The target is a TfoX N-terminal domain-containing protein from Bacteroidota. Its binding site spans several strands and their neighbouring loops, and is rich in methionine and aromatic side chains.

Target sequence: MKISLLKAFFAKFNSKNYFMAYSTDLADRIRERLSEVAGIEVSEKKMFSGLSFLVNGKMCINVSHDNLMCRYDPDLEEEVSEKNGFLPMMMKGKQLKGYCYVEPAGFQKPDDFEYWIKICLEYNSIAKASKKK

The binder is a 119-residue nanobody, starting as: QLQLVESGGGLVQPGGSLRLSCEASGSDPIIFQMAWYRQAPGKQRELVAWILMDGSKDYADSVKGRFTISRDNAKNTVYLQMNSLRPEDTAIYYCAAEVLWSGNAKTHWGKGTPVTVSS

Here is the predicted structure of the unmutated complex.
């Protein structure tokens, strides 16, 4: 037991200069909520400063530093862009529709958090896995 | 076939400045984060700065106040302005991109650009 704790401690130290901190409370909150969904397979992948949650092999929702990063149906863009905490993702000077960040103010309340989880899960069921290259 | 090309490295005296550039080109995966890493001789590669697509950014404690990361919103290009350089900033500087690839985040690396701070 002591040796296992020392190994975990050393592994954490060895990675600290490679990754930046992100909200582990938000990650736990997402993990708990996804565990309640029947019939899906969830996996996690570390990022520079965040954690990606893959549902059925496709990126669904992420933690990016303290923000959510959401993948949703681009047809919902008008509704989504008016939500509190919405931050557009910009690529080559243009808004990338169907992706956004959400600041903490936009998911503190349970109903707001549930909104983001739901639209990400709904899109995930029709989104294509883009692994083929 | 994403390619990251760093430029702007070189030899500079302590207290001097350099500006690094990293241009992303090739097939168009979604690039949602870009970062600068560095690796000094005998050390592990470490994160220096990162920037999100919305312009949010942060720095390693060792470079805060001296280095500035920025991006050109019209391009997939990031810059690292390095001021008040010190000998301990000597390293190979690598550009990295986190991209959405097959529904997953994946990291792509540049070849690196050497920076030497020495009198």

Numbering is sequential along each chain rather than by an antibody scheme. All structures and binding outcomes here are computed, and none has been tested experimentally.

In the starting model, binder Q33, A35, E98 and T107 surround target F48. Binder I30 and M53 lie against the target loop carrying M91, while CDR3 runs beside target M59. Each round is compared with the reference, the best design so far.

Round 1 swaps E98M in CDR3, and the model reports impaired binding. The glutamate rests against target M47 and F48 and hydrogen-bonds to the F48 backbone. Methionine is a poor partner for that bond, which may be the cost, though the variant cannot be placed reliably.

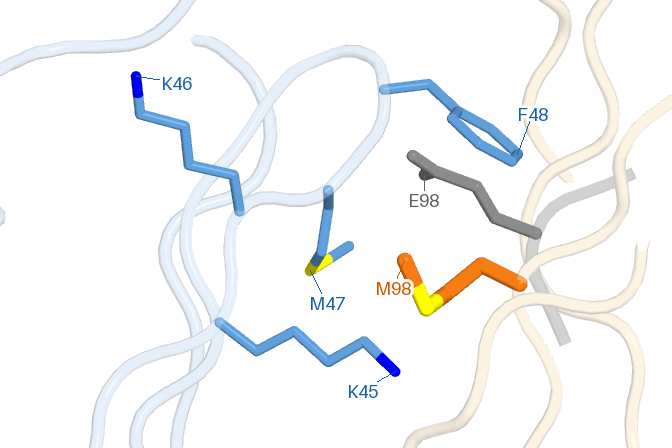
E98M beside target K45, M47 and F48, with the old side chain gray, the new one orange and target residues blue. The close-ups each come from a single predicted structure, whose polar contacts are dashed; the text goes by what most predictions agree on, which may be fewer bonds.

Round 2 puts S102W in CDR3, and the target is predicted to be engaged about as well as by the reference. Serine only grazes target A129 and S130, and the tryptophan's placement is uncertain. Bulk at this edge seems to offer little, and the swap is dropped.

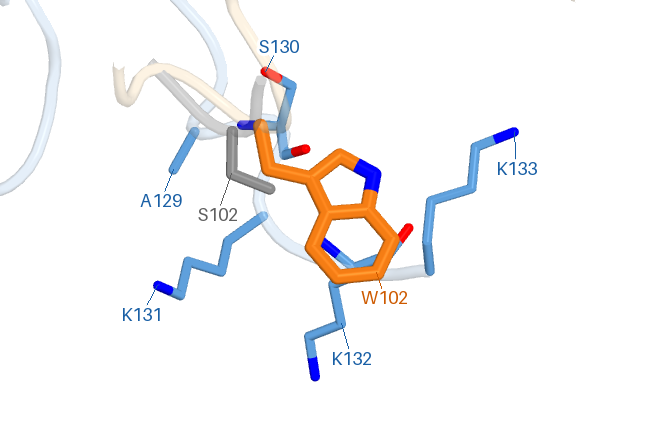
S102W, laid onto the earlier design's pose, near target A129 to K133.

In round 3, A35D/W50N/D58L likely loses to the reference on predicted binding. Binder A35 touches target F48, binder W50 touches target M20, and binder D58 has no steady partner. A charge beside the phenyl ring or the loss of the indole could each hurt, but the swaps are not separated and the new pose is unreliable.

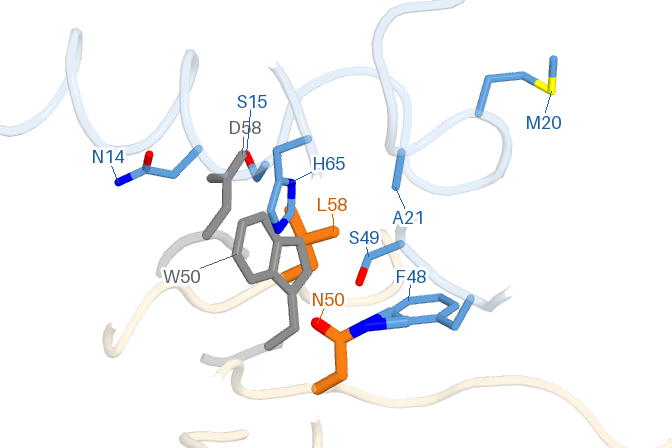
W50N and D58L with target M20, A21, F48, S49 and H65.

For round 4, I30F in CDR1, the model returns weaker binding. Isoleucine sits among target M91, L96 and Y99. A rigid ring may be too large for that hydrophobic niche, though no dependable pose confirms it.

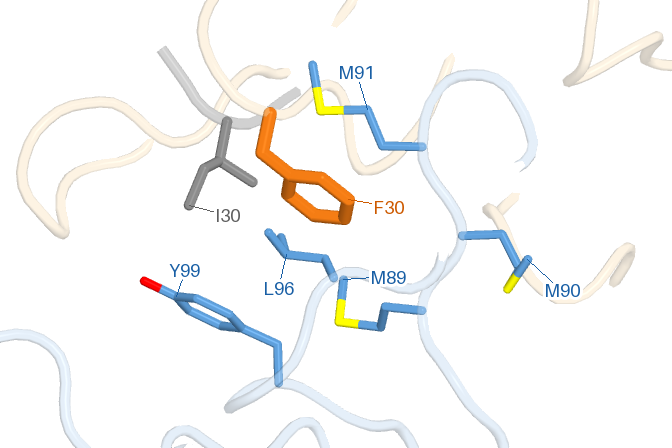
I30F among target M89, M91, L96 and Y99.

With F32Y in place in round 5, predicted engagement roughly matches the reference. This CDR1 phenylalanine leans on target M69. Tyrosine keeps the ring, perhaps explaining the tie, but its contacts are unresolved. Phenylalanine stays.

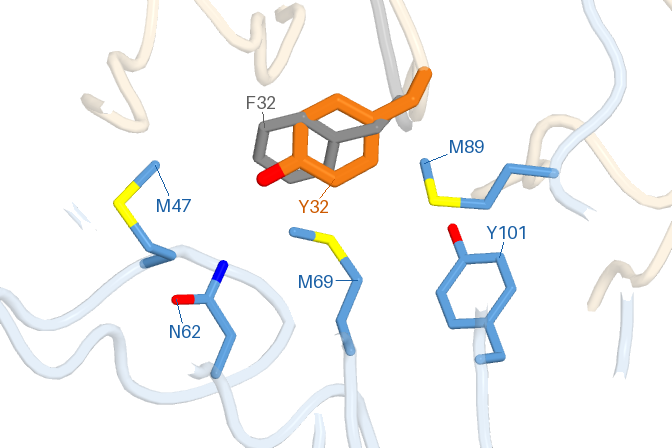
F32Y near target M47, N62, M69, M89 and Y101.

Round 6 combines Y59H/E98Y/S102T, which likely falls behind the reference on modelled binding. Of the binder residues replaced, only E98 is well engaged, at target M47 and F48; binder Y59 has no regular contact and S102 is peripheral. Without a trustworthy pose, the loss cannot be traced to any one swap.

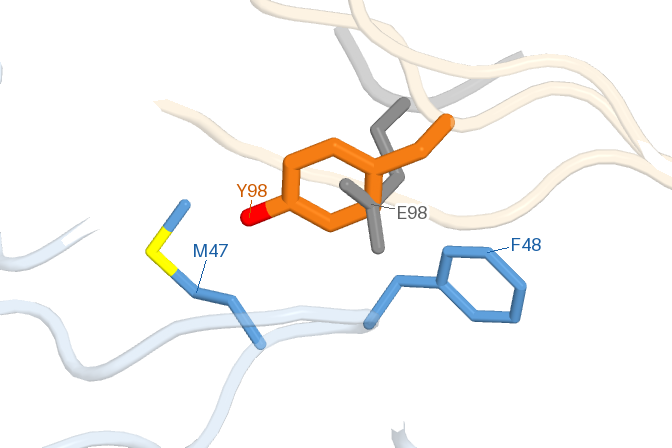
E98Y from the combined variant beside target M47 and F48.

Round 7 tries E98Y alone, and the model reports greatly improved binding. Tyrosine trades the glutamate's bond to the target F48 backbone for one to target S52, and lies against target M47 and S52. The pose shifts, and binder Q33 gains contact with target M47 and bonds to the F48 and S49 backbones. These gains apparently outweigh losing binder W50's contact with target M20 and binder G103's backbone bond to target M59. E98Y enters the reference, and the contrast with round 6 implicates Y59H, S102T or both in that setback.

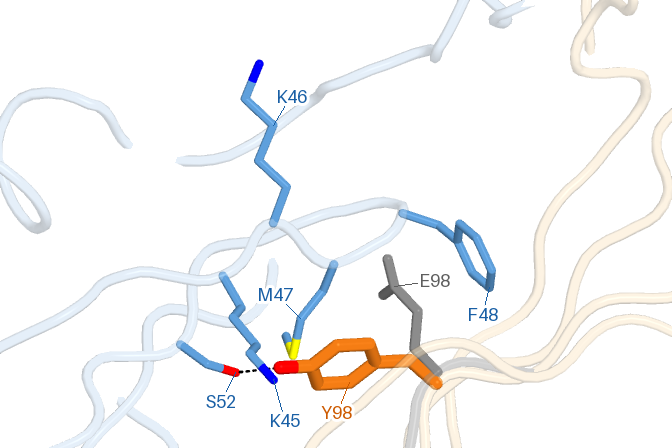
E98Y near target M47, F48 and S52, with the old binder laid onto the new pose.

With L52T in CDR2, round 8 is predicted to engage the target better than the reference. Leucine skims target S49, S64 and H65, and threonine likewise only brushes S64 and Y101. The smaller, more polar side chain may let its neighbours settle: binder F32's backbone now bonds to target Y101, and binder L47 and W50 meet target M20, although some packing elsewhere lapses. L52T is carried forward.

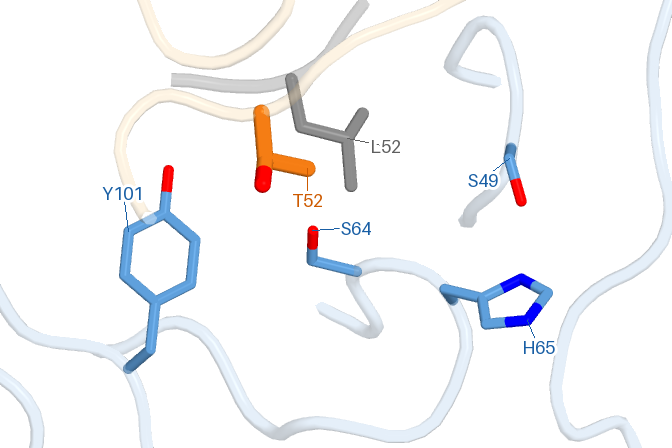
L52T with target S49, S64, H65 and Y101.

In round 9, L100Q in CDR3 likely loses to the reference on computed binding. Leucine contacts target M59, R71 and Y99, whereas glutamine offers only a hydrogen bond to Y99. Binder N73 also loses its backbone bond to target G93. A polar link seems a poor exchange for hydrophobic cover here.

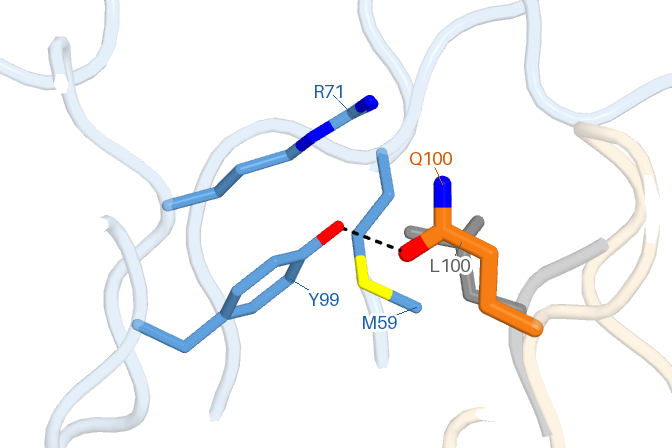
L100Q facing target M59, R71 and Y99.

For round 10, I30L, the model reports impaired binding. Leucine reaches the same target M91, L96 and Y99, so the local contacts do not explain it. Elsewhere, binder N73 loses its bond to target G93 and binder Y98 its packing against target S52. Together with I30F, this suggests that isoleucine's shape matters.

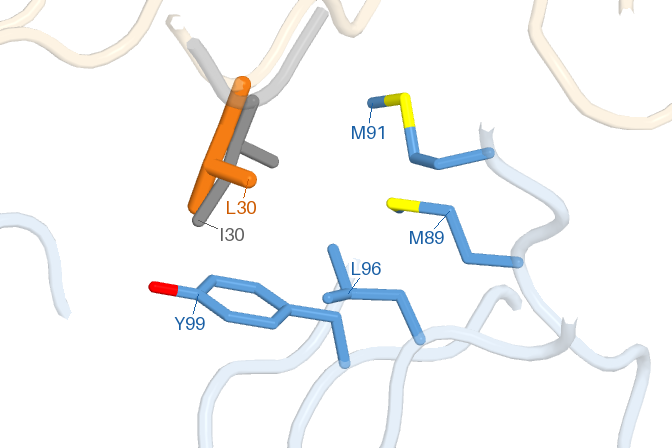
I30L among target M89, M91, L96 and Y99.

With Y98N in round 11, predicted engagement is far worse than the reference's. Tyrosine here contacts target K45, M47, F48 and S52 and hydrogen-bonds to S52. In these surroundings the short asparagine probably cannot replace that surface, and the variant has no reliable pose.

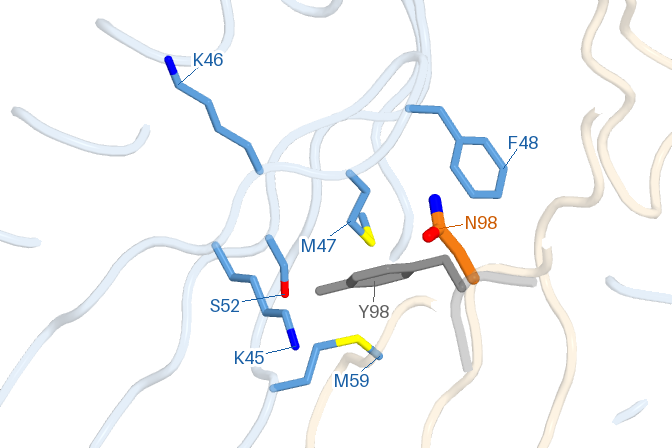
Y98N near target K45, M47, F48 and S52.

In round 12, S56I/S102G/A105V likely beats the reference on predicted binding. In CDR2, isoleucine reaches target H65 where serine had no steady contact. In CDR3, valine keeps alanine's backbone bond to target K45 and adds packing against target L54 and M59, while glycine gives up a backbone bond to target K131. Binder W50 moves from target M20 to F19, and binder F32 loses its contacts with target Y99 and Y101. Added hydrophobic contact is a plausible cause, but no swap is isolated. All three are kept.

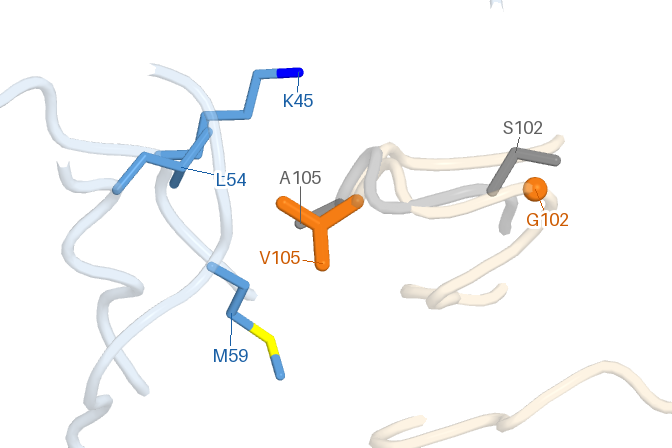
A105V and S102G with target K45, L54 and M59.

For round 13, M53I in CDR2, the model returns weaker binding. Methionine rests on target M89, while isoleucine touches M89, M90 and Y101. The wider contact does not account for the loss; a flexible side chain may simply fit this loop better than a branched one.

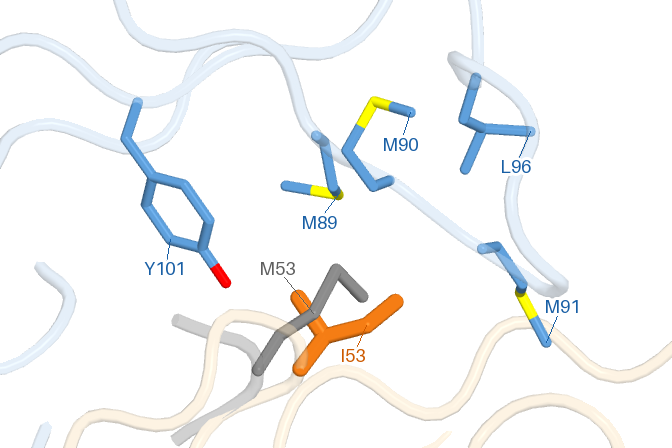
M53I beside target M89, M90, M91, L96 and Y101.

With Q33D/Y98N/K106D in round 14, the target is predicted to be engaged better than by the reference. Binder D33 keeps glutamine's bonds to the target F48 and S49 backbones, loses M47 and S64, and adds a bond to the S49 side chain. A carboxylate is well suited to such amide and hydroxyl donors. Binder N98 gives up the bond to target S52 but lies against M47 and F48 and bonds to the F48 backbone. Binder position 106 has no steady contact before or after.

Elsewhere, binder G103 regains its backbone bond to target M59, while binder W50's bond to target F19 and binder V105's contact with target L54 lapse. Since Y98N alone is strongly disfavored in round 11, asparagine seems to depend on its context, possibly D33, though K106D and the round 12 swaps could contribute. The set joins the reference.

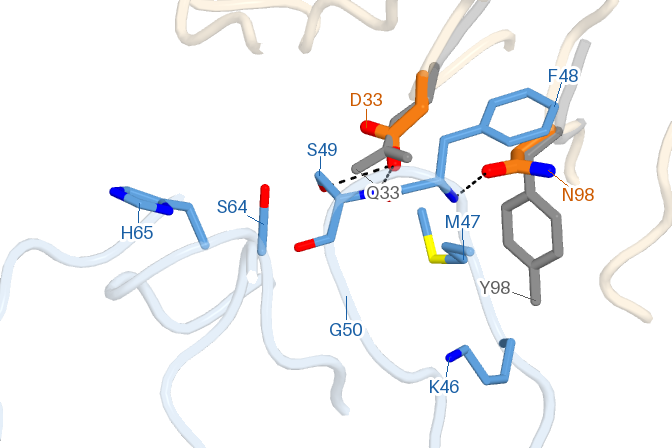
Q33D and Y98N around target M47, F48, S49 and S64.

In round 15, D54I/L100I/N104I likely ties with the reference on modelled binding. Binder position 54 still meets target Y101, and position 100 still covers target M59 and Y99. Binder I104 exchanges a hydrogen bond to target K45 for contact with A129. Packing is gained and lost elsewhere, and binder D33 drops its bond to the target F48 backbone. The effects may cancel, and the swaps are not kept.

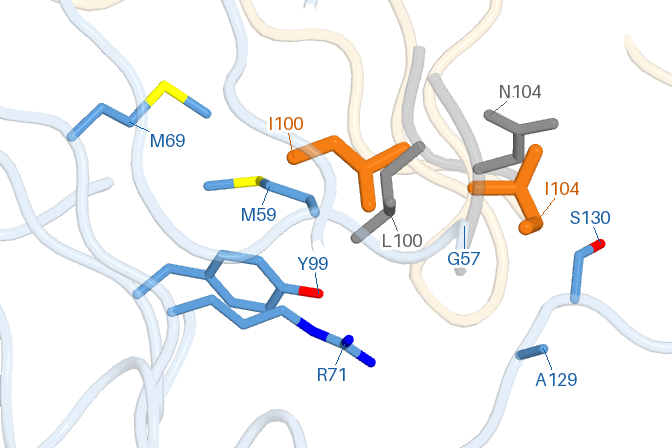
L100I and N104I near target M59, R71, Y99 and A129.

The best design is that of round 14, carrying Q33D/L52T/S56I/E98N/S102G/A105V/K106D relative to the start. Its interface is modelled confidently, and it is predicted to bind far better than the starting nanobody.

Final sequence: QLQLVESGGGLVQPGGSLRLSCEASGSDPIIFDMAWYRQAPGKQRELVAWITMDGIKDYADSVKGRFTISRDNAKNTVYLQMNSLRPEDTAIYYCAANVLWGGNVDTHWGKGTPVTVSS

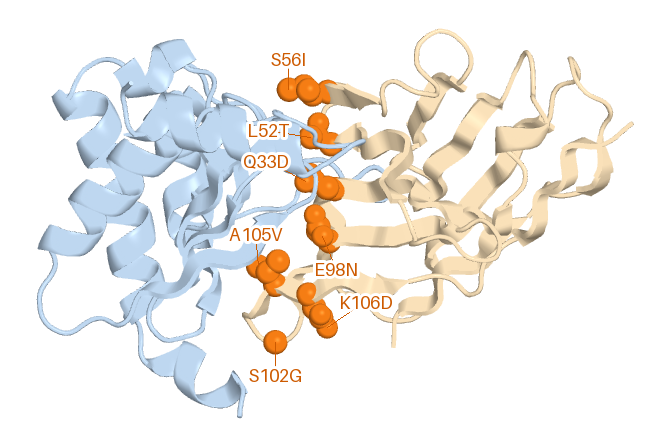
The whole final complex, with the target pale blue, the binder pale orange and side chains that differ from the start as orange spheres.

The predictions favor a binder that encloses target F48, here with A35, Y37, W50, A96 and T107, and hydrogen-bonds to that stretch of the target from positions 33 and 98. Those two are best chosen together: Y98 does well alongside Q33, and N98 does well in the design carrying D33.

Around this centre, the models favor hydrophobic side chains: binder I30 against target L96 and Y99, an aromatic ring at binder 32 among the target methionines, and aliphatic residues at binder 100 and 105 over target M59, beside the backbone bond from binder G103. In CDR2 they prefer threonine to leucine at 52 and methionine to isoleucine at 53. Binder I56 and V105 are supported only as part of a set.

The predictions argue against phenylalanine or leucine at binder 30, glutamine at 100, methionine or asparagine introduced alone at 98, and the A35D/W50N/D58L combination. Extra hydrophobic contact does not by itself bring a predicted gain; shape and neighbouring residues appear to matter too.